The binder covers a largely nonpolar surface of a bacterial SnoaL-like domain-containing protein, made up of several strands and their neighbouring loops and bordered by a helix rich in charged residues. Every structure and outcome here is computed, with effects on binding inferred from models of the complex rather than measured.

Target sequence: MTENKQTIQNYIDGFIASDHHKILSCLTDDVTWDIPGMFSISGKEAFDKEIENDNFEGSPTIQIIRMVEENDIVIAEGAVQGKMKNGGLLDALFCDVFHMRGGKIKHLTSYLMNK

Starting binder sequence: QKKKPETPADREEHRRQIRNMIRNLSAQNNLTDAQRQRLYDEFGDSEDSLLAVLLLMMVFTPELLAQ

Predicted starting complex, target first:
């Protein structure tokens, strides 16, 4: 597994564990995160606010279906499941496009879709 | 790192971002005005993170469309 793919694996593991330090260690200081049409955020402080999620009952489950890498770009296709505290069941697919710099995430674009 | 108290301006910006997400999600799913109002009623004043609100709306929207 390449350094960049290992960084993405660590990042995903951080979300599963709700491990703020692990997630933030995968990011550049000037990271950006864009979910097109929904929100865009910049910087580790803003990113940290988004990993604080009390709306799951227990922990979500996340599977990486595949990761492909070309140069500085890693694309991870995966799935997430979780019971939300409002009683709903999250069952979604994601496609995350990571632009890497120095083994860390510089820019993330996320596409999420209900199964 | 220690979480700082949220200011009134931060809360207002958060609400604006949620309202923008509701508008865009409503347009993407061709929701009626009544369906969009249900999203505002349920999520418009939420203090949850933007990602959390998005995920909750993704769970809520199929139920809304089934009505």
């Amino acid at each position: 597994m390449t350094e960049n793919k290992q960084t993405i694996q660590n990042y995903i593991d951080g979300f599963i564990a709700s491990d703020h330090h692990k997630i933030l260690s995968c990011l550049t200081d000037d990271v950006t995160w864009d979910i097109p049409g929904m929100f865009s955020i910049s910087g580790k402080e803003a990113f940290d606010k988004e990993i604080e999620n009390d709306n799951f009952e227990g922990s979500p489950t996340i599977q990486i279906i595949r990761m492909v890498e070309e140069n500085d770009i890693v694309i991870a296709e995966g799935a997430v499941q979780g019971k939300m505290k409002n009683g709903g069941l999250l069952d979604a697919l994601f496609c995350d496009v990571f632009h890497m710099r120095g083994g860390k995430i510089k820019h993330l674009t996320s596409y999420l879709m209900n199964k | 790192q220690k979480k700082k108290p949220e200011t009134p301006a931060d809360r207002e910006e958060h609400r604006r971002q949620i309202r923008n997400m509701i508008r865009n999600l409503s347009a993407q799913n061709n929701l009626t005005d009544a369906q969009r109002q249900r999203l505002y009623d349920e999520f418009g004043d939420s203090e949850d993170s933007l990602l959390a609100v998005l995920l909750l709306m993704m769970v809520f929207t199929p139920e809304l469309l089934a009505q």

The binder's third helix makes most of the initial contacts. Its L50, L51 and L54 lie against the target's W33, I35, M38 and F39, while its L55, L56, M58 and V59 reach the target's F56, M84, L90 and the stretch from L112 to N114. From the first helix, binder M21 and N24 meet target M38 and G37. Each design is compared with the baseline, the best binder so far, and all mutations are in the binder.

Changing L to W at position 54, in the third helix, is predicted to impair binding. The leucine rests on target I35 and M38. Tryptophan keeps those contacts and reaches L112, but amid several shifts nearby, binder L51 loses target F39 and binder V59 loses G88. The large ring may disturb the seating of the helix.

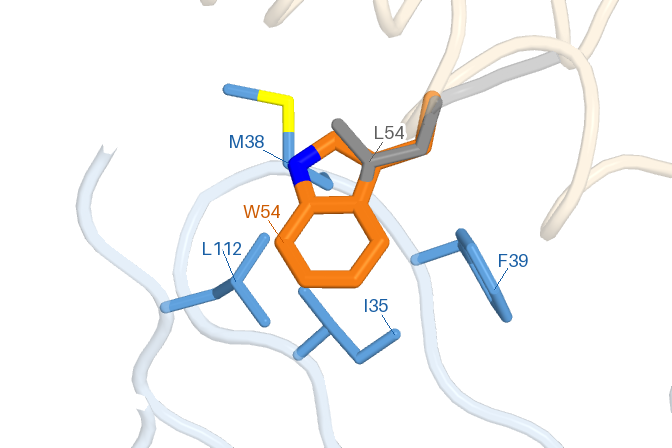
L to W at position 54 beside target I35, M38, F39 and L112, with the old side chain gray, the new one orange and target residues blue. The close-ups each come from a single predicted structure, whose polar contacts are dashed; the discussion ignores those that don't recur across predictions.

With S to D at position 49, the modelled interaction gets weaker. This loop residue, just before the third helix, lies against target E50. Aspartate places a negative charge close to that glutamate, and repulsion is the likely cost.

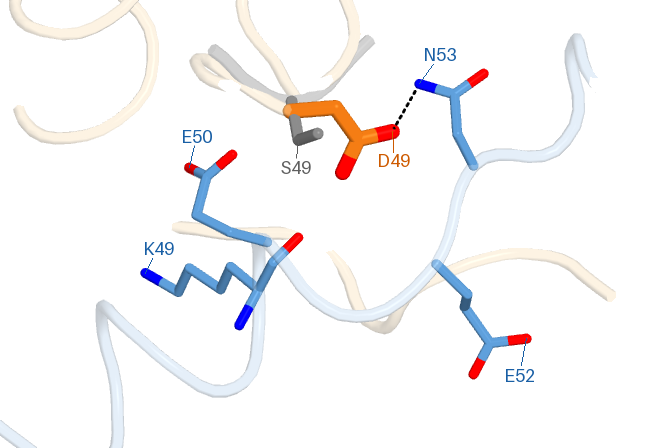
S to D at position 49, with target K49, E50, E52 and N53.

Combining S to T at position 26 with L to A at position 56 leaves predicted binding about the same. Position 26, in the first helix, has no lasting target contact in either form. L56 meets target N55, M84 and N86, whereas alanine only grazes M84, suggesting that this leucine contributes less than its contacts imply. Neither mutation is kept.

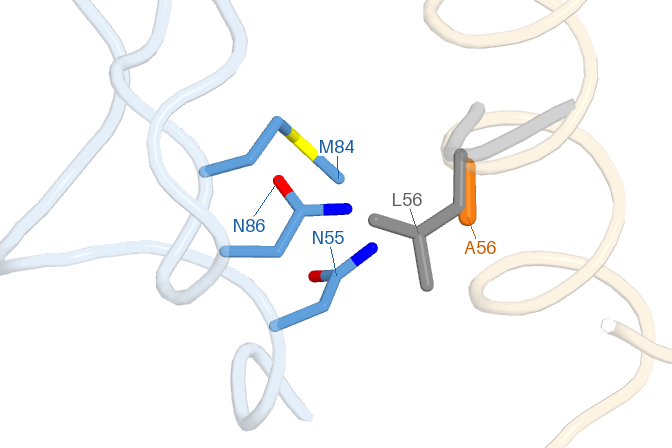
L to A at position 56, with target N55, M84 and N86.

A design with S to A at position 49 and L to Y at position 54 comes out far behind in the prediction. The model cannot place it reliably, so what replaces the contacts with target E50, I35 and M38 is unknown. Another bulky ring at 54 is a plausible cause, but the alanine may also matter.

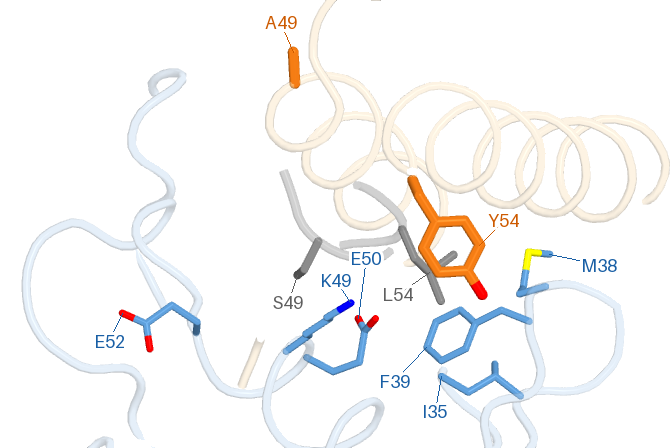
L to Y at position 54 and S to A at position 49, overlaid on the earlier pose, with target I35, M38, F39, K49, E50 and E52.

Together, L to F at position 55 and P to K at position 62 are predicted to improve binding. Both sit in the third helix. Phenylalanine keeps the leucine's partners, target F56 and L90, and offers them a broader, aromatic face. Proline only brushes target N114, whereas lysine hydrogen-bonds to the backbone of K115. Either mutation could account for the gain, and both enter the baseline.

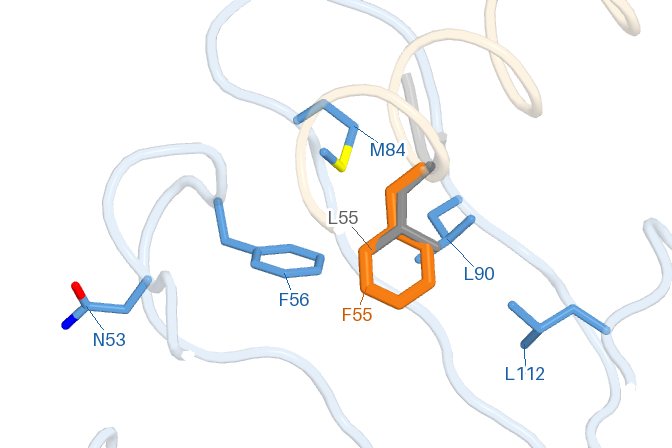
L to F at position 55, with target N53, F56, M84, L90 and L112.

Substituting E to Y at position 6 brings a predicted gain. In the binder's N-terminal loop, the glutamate has no persistent partner, while tyrosine settles against target K49. An aromatic ring suits the long hydrocarbon stem of lysine, which probably explains the benefit. Y6 joins the baseline.

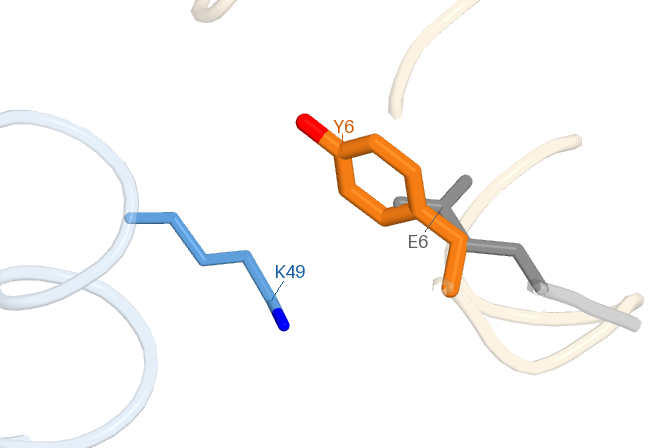
E to Y at position 6, with target K49.

For Q to S at position 1, the prediction is essentially unchanged. The terminal glutamine only skims target H20 and D48, and serine finds no regular contact, so little appears to be at stake. The baseline retains Q1.

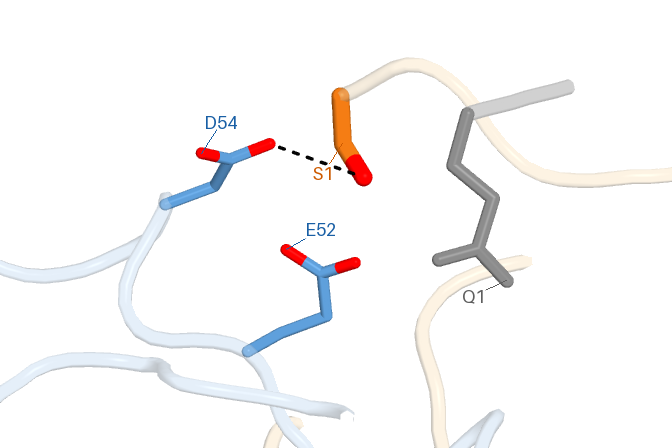
Q to S at position 1, with the old binder overlaid on the new pose near target E52 and D54.

Pairing K to P at position 4 with G to L at position 44 gives a predicted loss. Proline removes the salt bridge between binder K4 and target E45, while position 44 stays off the target before and after. Both mutations restrict the backbone of a loop, so the cause could be conformational, and the lost bridge cannot be singled out.

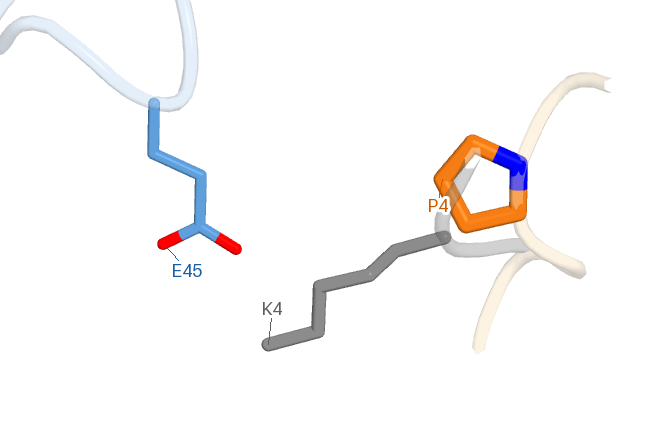
K to P at position 4, with target E45.

The modelled interaction gets much weaker with S to E at position 49 and L to P at position 51. Proline still touches target W33, F39 and E50, but it lacks an amide hydrogen, and the backbone hydrogen bond from binder L51 to E50 disappears. Glutamate at 49 meanwhile rests against that same acidic residue. Both are plausible liabilities, and their shares are unresolved.

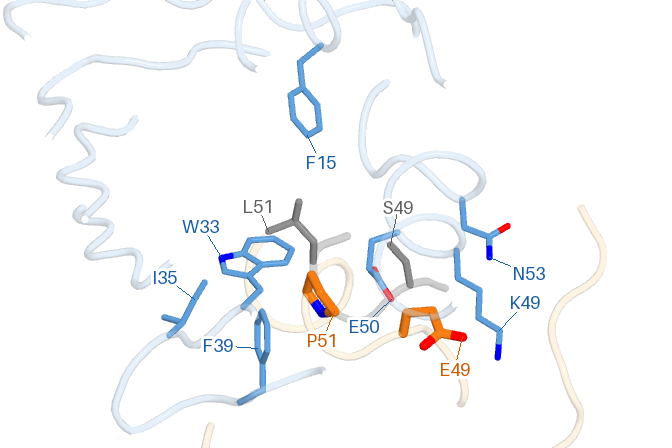
L to P at position 51 and S to E at position 49, with target F15, W33, I35, F39, K49, E50 and N53.

Introducing D to R at position 48 alongside L to K at position 54 is predicted to impair binding severely. The loop aspartate hydrogen-bonds to target N55, whereas arginine makes only glancing contact with E52, N55 and N86. Lysine at 54 lies against target I35, M38 and L112, bringing a charge into nonpolar surroundings. That is probably costly, although the lost hydrogen bond may contribute.

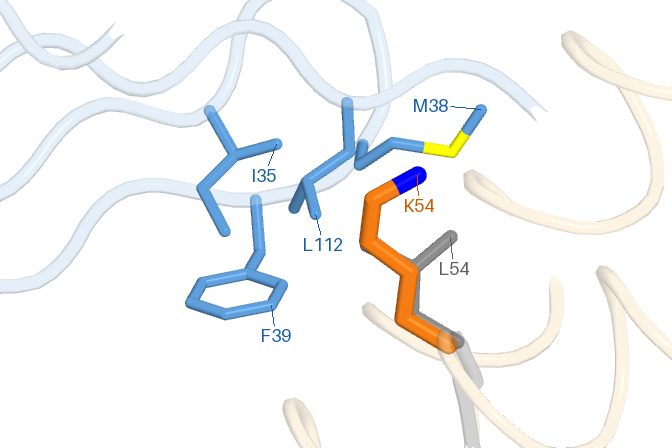
L to K at position 54, with target I35, M38, F39 and L112.

With N to T at position 20, the design stays level with the baseline in the prediction. This first-helix asparagine just reaches target G37 and M38, and threonine just reaches G37. The position seems too peripheral for the exchange to matter, and it is not adopted.

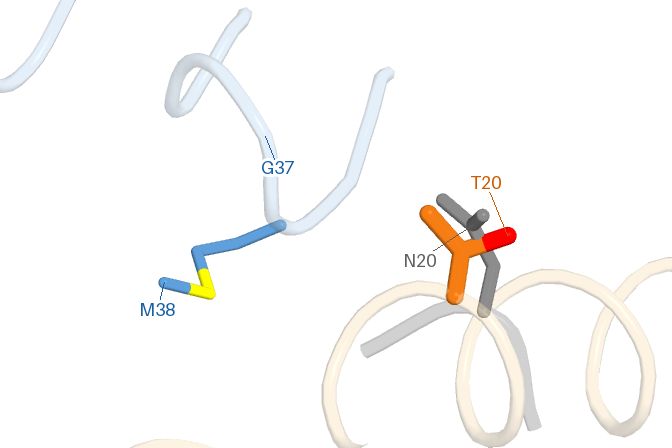
N to T at position 20, with target G37 and M38.

One helical turn along, N to T at position 24 makes no clear difference to predicted binding. Threonine preserves the hydrogen bond to the backbone of target G37 and adds contact with M38, while binder N20 also bonds to G37. Either small polar residue apparently serves, and N24 stays.

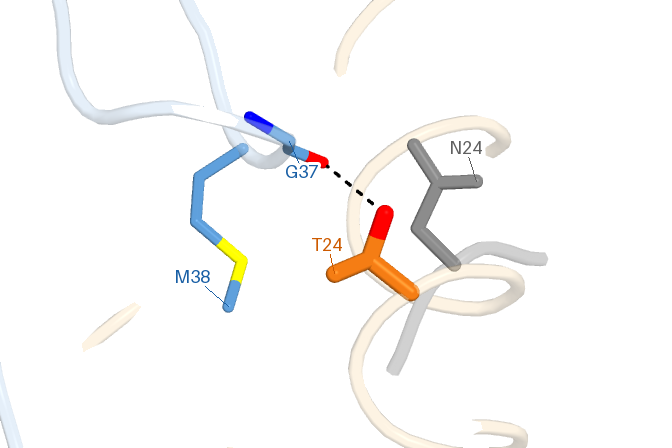
N to T at position 24, with target G37 and M38.

A large predicted loss follows K to R at position 4 combined with L to K at position 54. Arginine trades the salt bridge with target E45 for faint contact with E45 and K49. Lysine at 54 touches target M38 and L112 but leaves I35. Its presence in both this design and the one with R48 points to a misplaced charge at 54, though it is never tested alone.

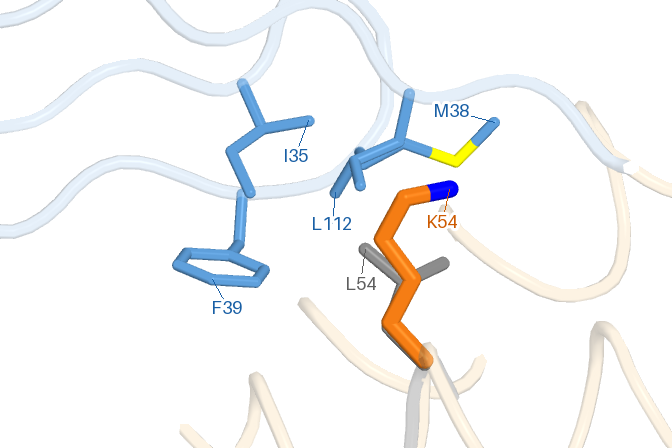
L to K at position 54, drawn against target I35, M38, F39 and L112.

The modelled interaction holds steady with L to I at position 25. Both isomers rest on target M38 from the first helix, so this contact seems indifferent to where the side chain branches. Leucine remains.

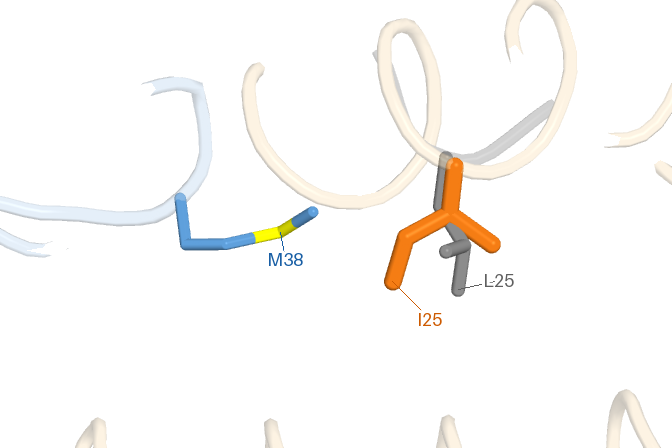
L to I at position 25, with target M38.

A design carrying Q to Y at position 1 and F to Q at position 55 comes out about even in the prediction. Tyrosine turns a marginal terminal contact into packing against target K44, E45 and D48, with a hydrogen bond to D48. Glutamine at 55 still meets target F56 and L90 and hydrogen-bonds to N53. The ring at 55 may be dispensable, or the new tyrosine may offset its removal. Neither mutation is carried forward.

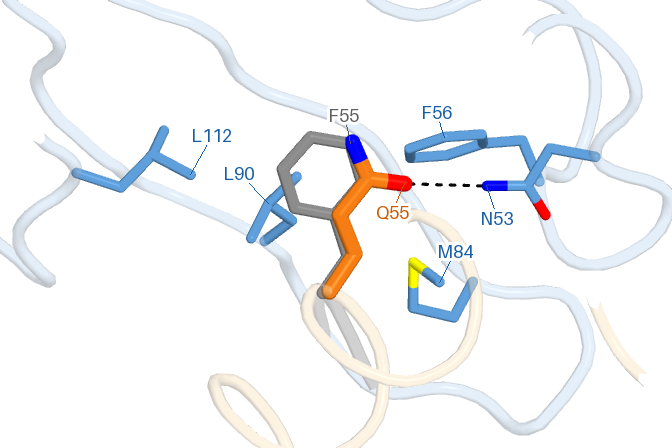
F to Q at position 55, with target N53, F56, M84, L90 and L112.

Changing S to N at position 49 has little predicted effect. Asparagine keeps the contact with target E50, adds one with K49 and hydrogen-bonds to the backbone of K49. Because it resembles aspartate in size but is neutral, it supports the inference that charge causes the earlier loss with D49. The baseline keeps serine.

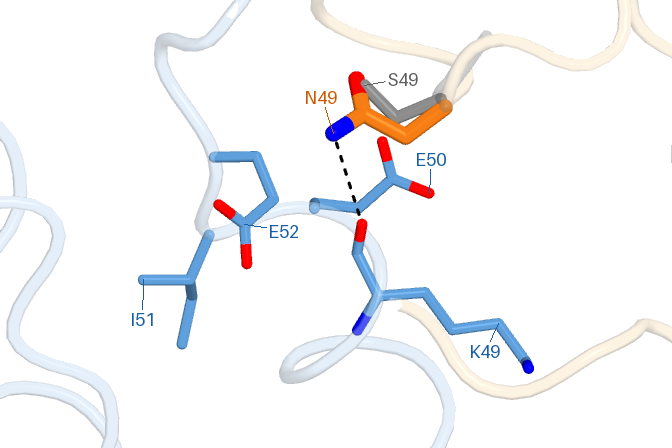
S to N at position 49, with target K49, E50, I51 and E52.

Reversing a charge, K to E at position 4 leaves the modelled interaction much as it is. The salt bridge to target E45 is gone, and glutamate only brushes K49. The bridge therefore seems to add little, which makes its removal a poor explanation for the losses in the designs with P4 or R4. K4 is retained.

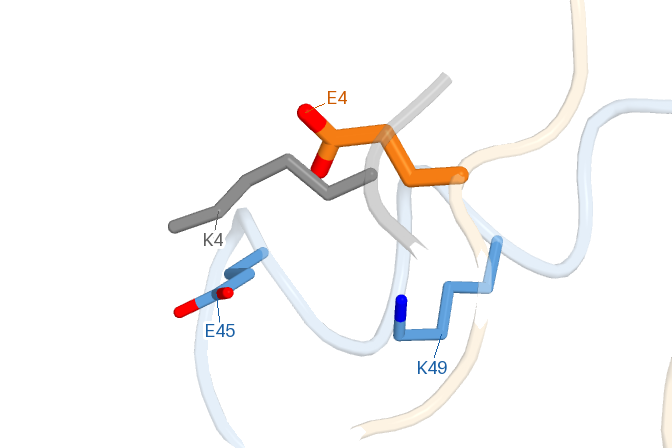
K to E at position 4, with target E45 and K49.

The combination of Y to F at position 6 and M to T at position 21 falls behind in the prediction. Without the hydroxyl, the ring at 6 no longer stays on target K49. In the first helix, threonine still touches target M38, and both it and binder N20 hydrogen-bond to that residue's backbone. Losing the K49 contact or methionine's longer nonpolar chain could outweigh these bonds, but the two effects cannot be separated.

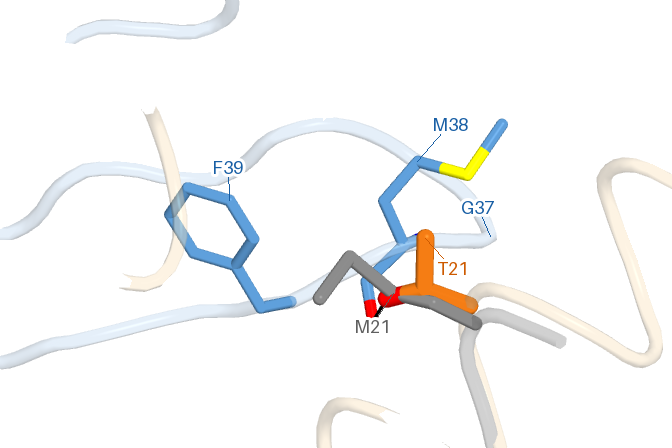
M to T at position 21, with target G37, M38 and F39.

For E to K at position 63, there is neither a predicted gain nor a loss. At this end of the third helix, glutamate grazes target G88 and lysine rests on G87. Neither glycine offers a charged partner, which may explain the indifference, and E63 stays.

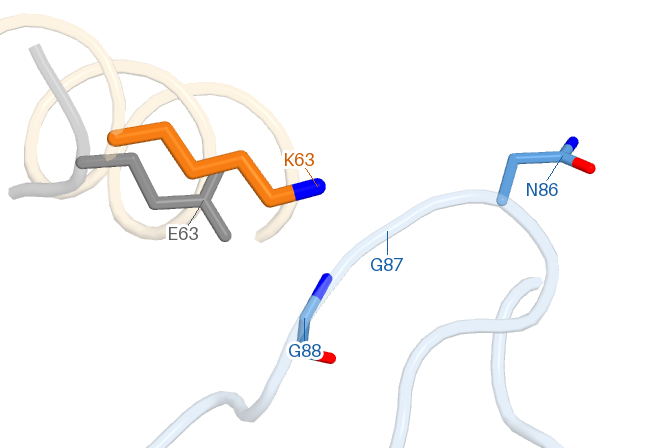
E to K at position 63, with target N86, G87 and G88.

The best design overall carries E to Y at position 6, L to F at position 55 and P to K at position 62. It comes out far ahead of the starting binder in the prediction, with a confidently modelled interface.

Final binder sequence: QKKKPYTPADREEHRRQIRNMIRNLSAQNNLTDAQRQRLYDEFGDSEDSLLAVLFLMMVFTKELLAQ

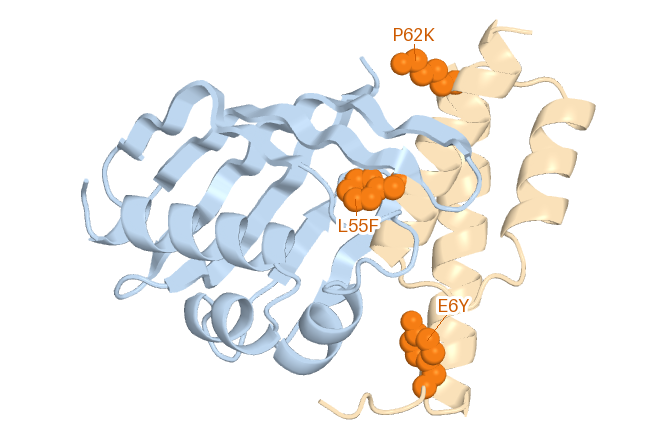
The final complex, with the target pale blue, the binder pale orange and the side chains that differ from the start as orange spheres.

For this target, the predictions favor a nonpolar helical face, with binder L50, L51 and L54 covering target W33, I35, M38 and F39, and the backbone at 50 and 51 hydrogen-bonding to target E50. Leucine fares best among the residues tried at 54. Binder F55 and V59 extend this face over target F56 and L90, while M58 and K62 bond to target N114 and K115. F55 and K62 are supported as a pair, and glutamine at 55 is tolerated alongside Y1.

Around that core, the predictions favor tyrosine at 6 against target K49, a neutral polar residue at 49, a hydrogen-bonding side chain at 24 for target G37, and nonpolar residues at 21 and 25 on target M38. Positions 1, 20, 26, 56 and 63 tolerate the substitutions tried, and the salt bridge from position 4 appears optional. The things to avoid are a bulky ring at 54 and an acid at 49, along with, on the evidence of paired mutations only, a positive charge at 54 and proline at 51.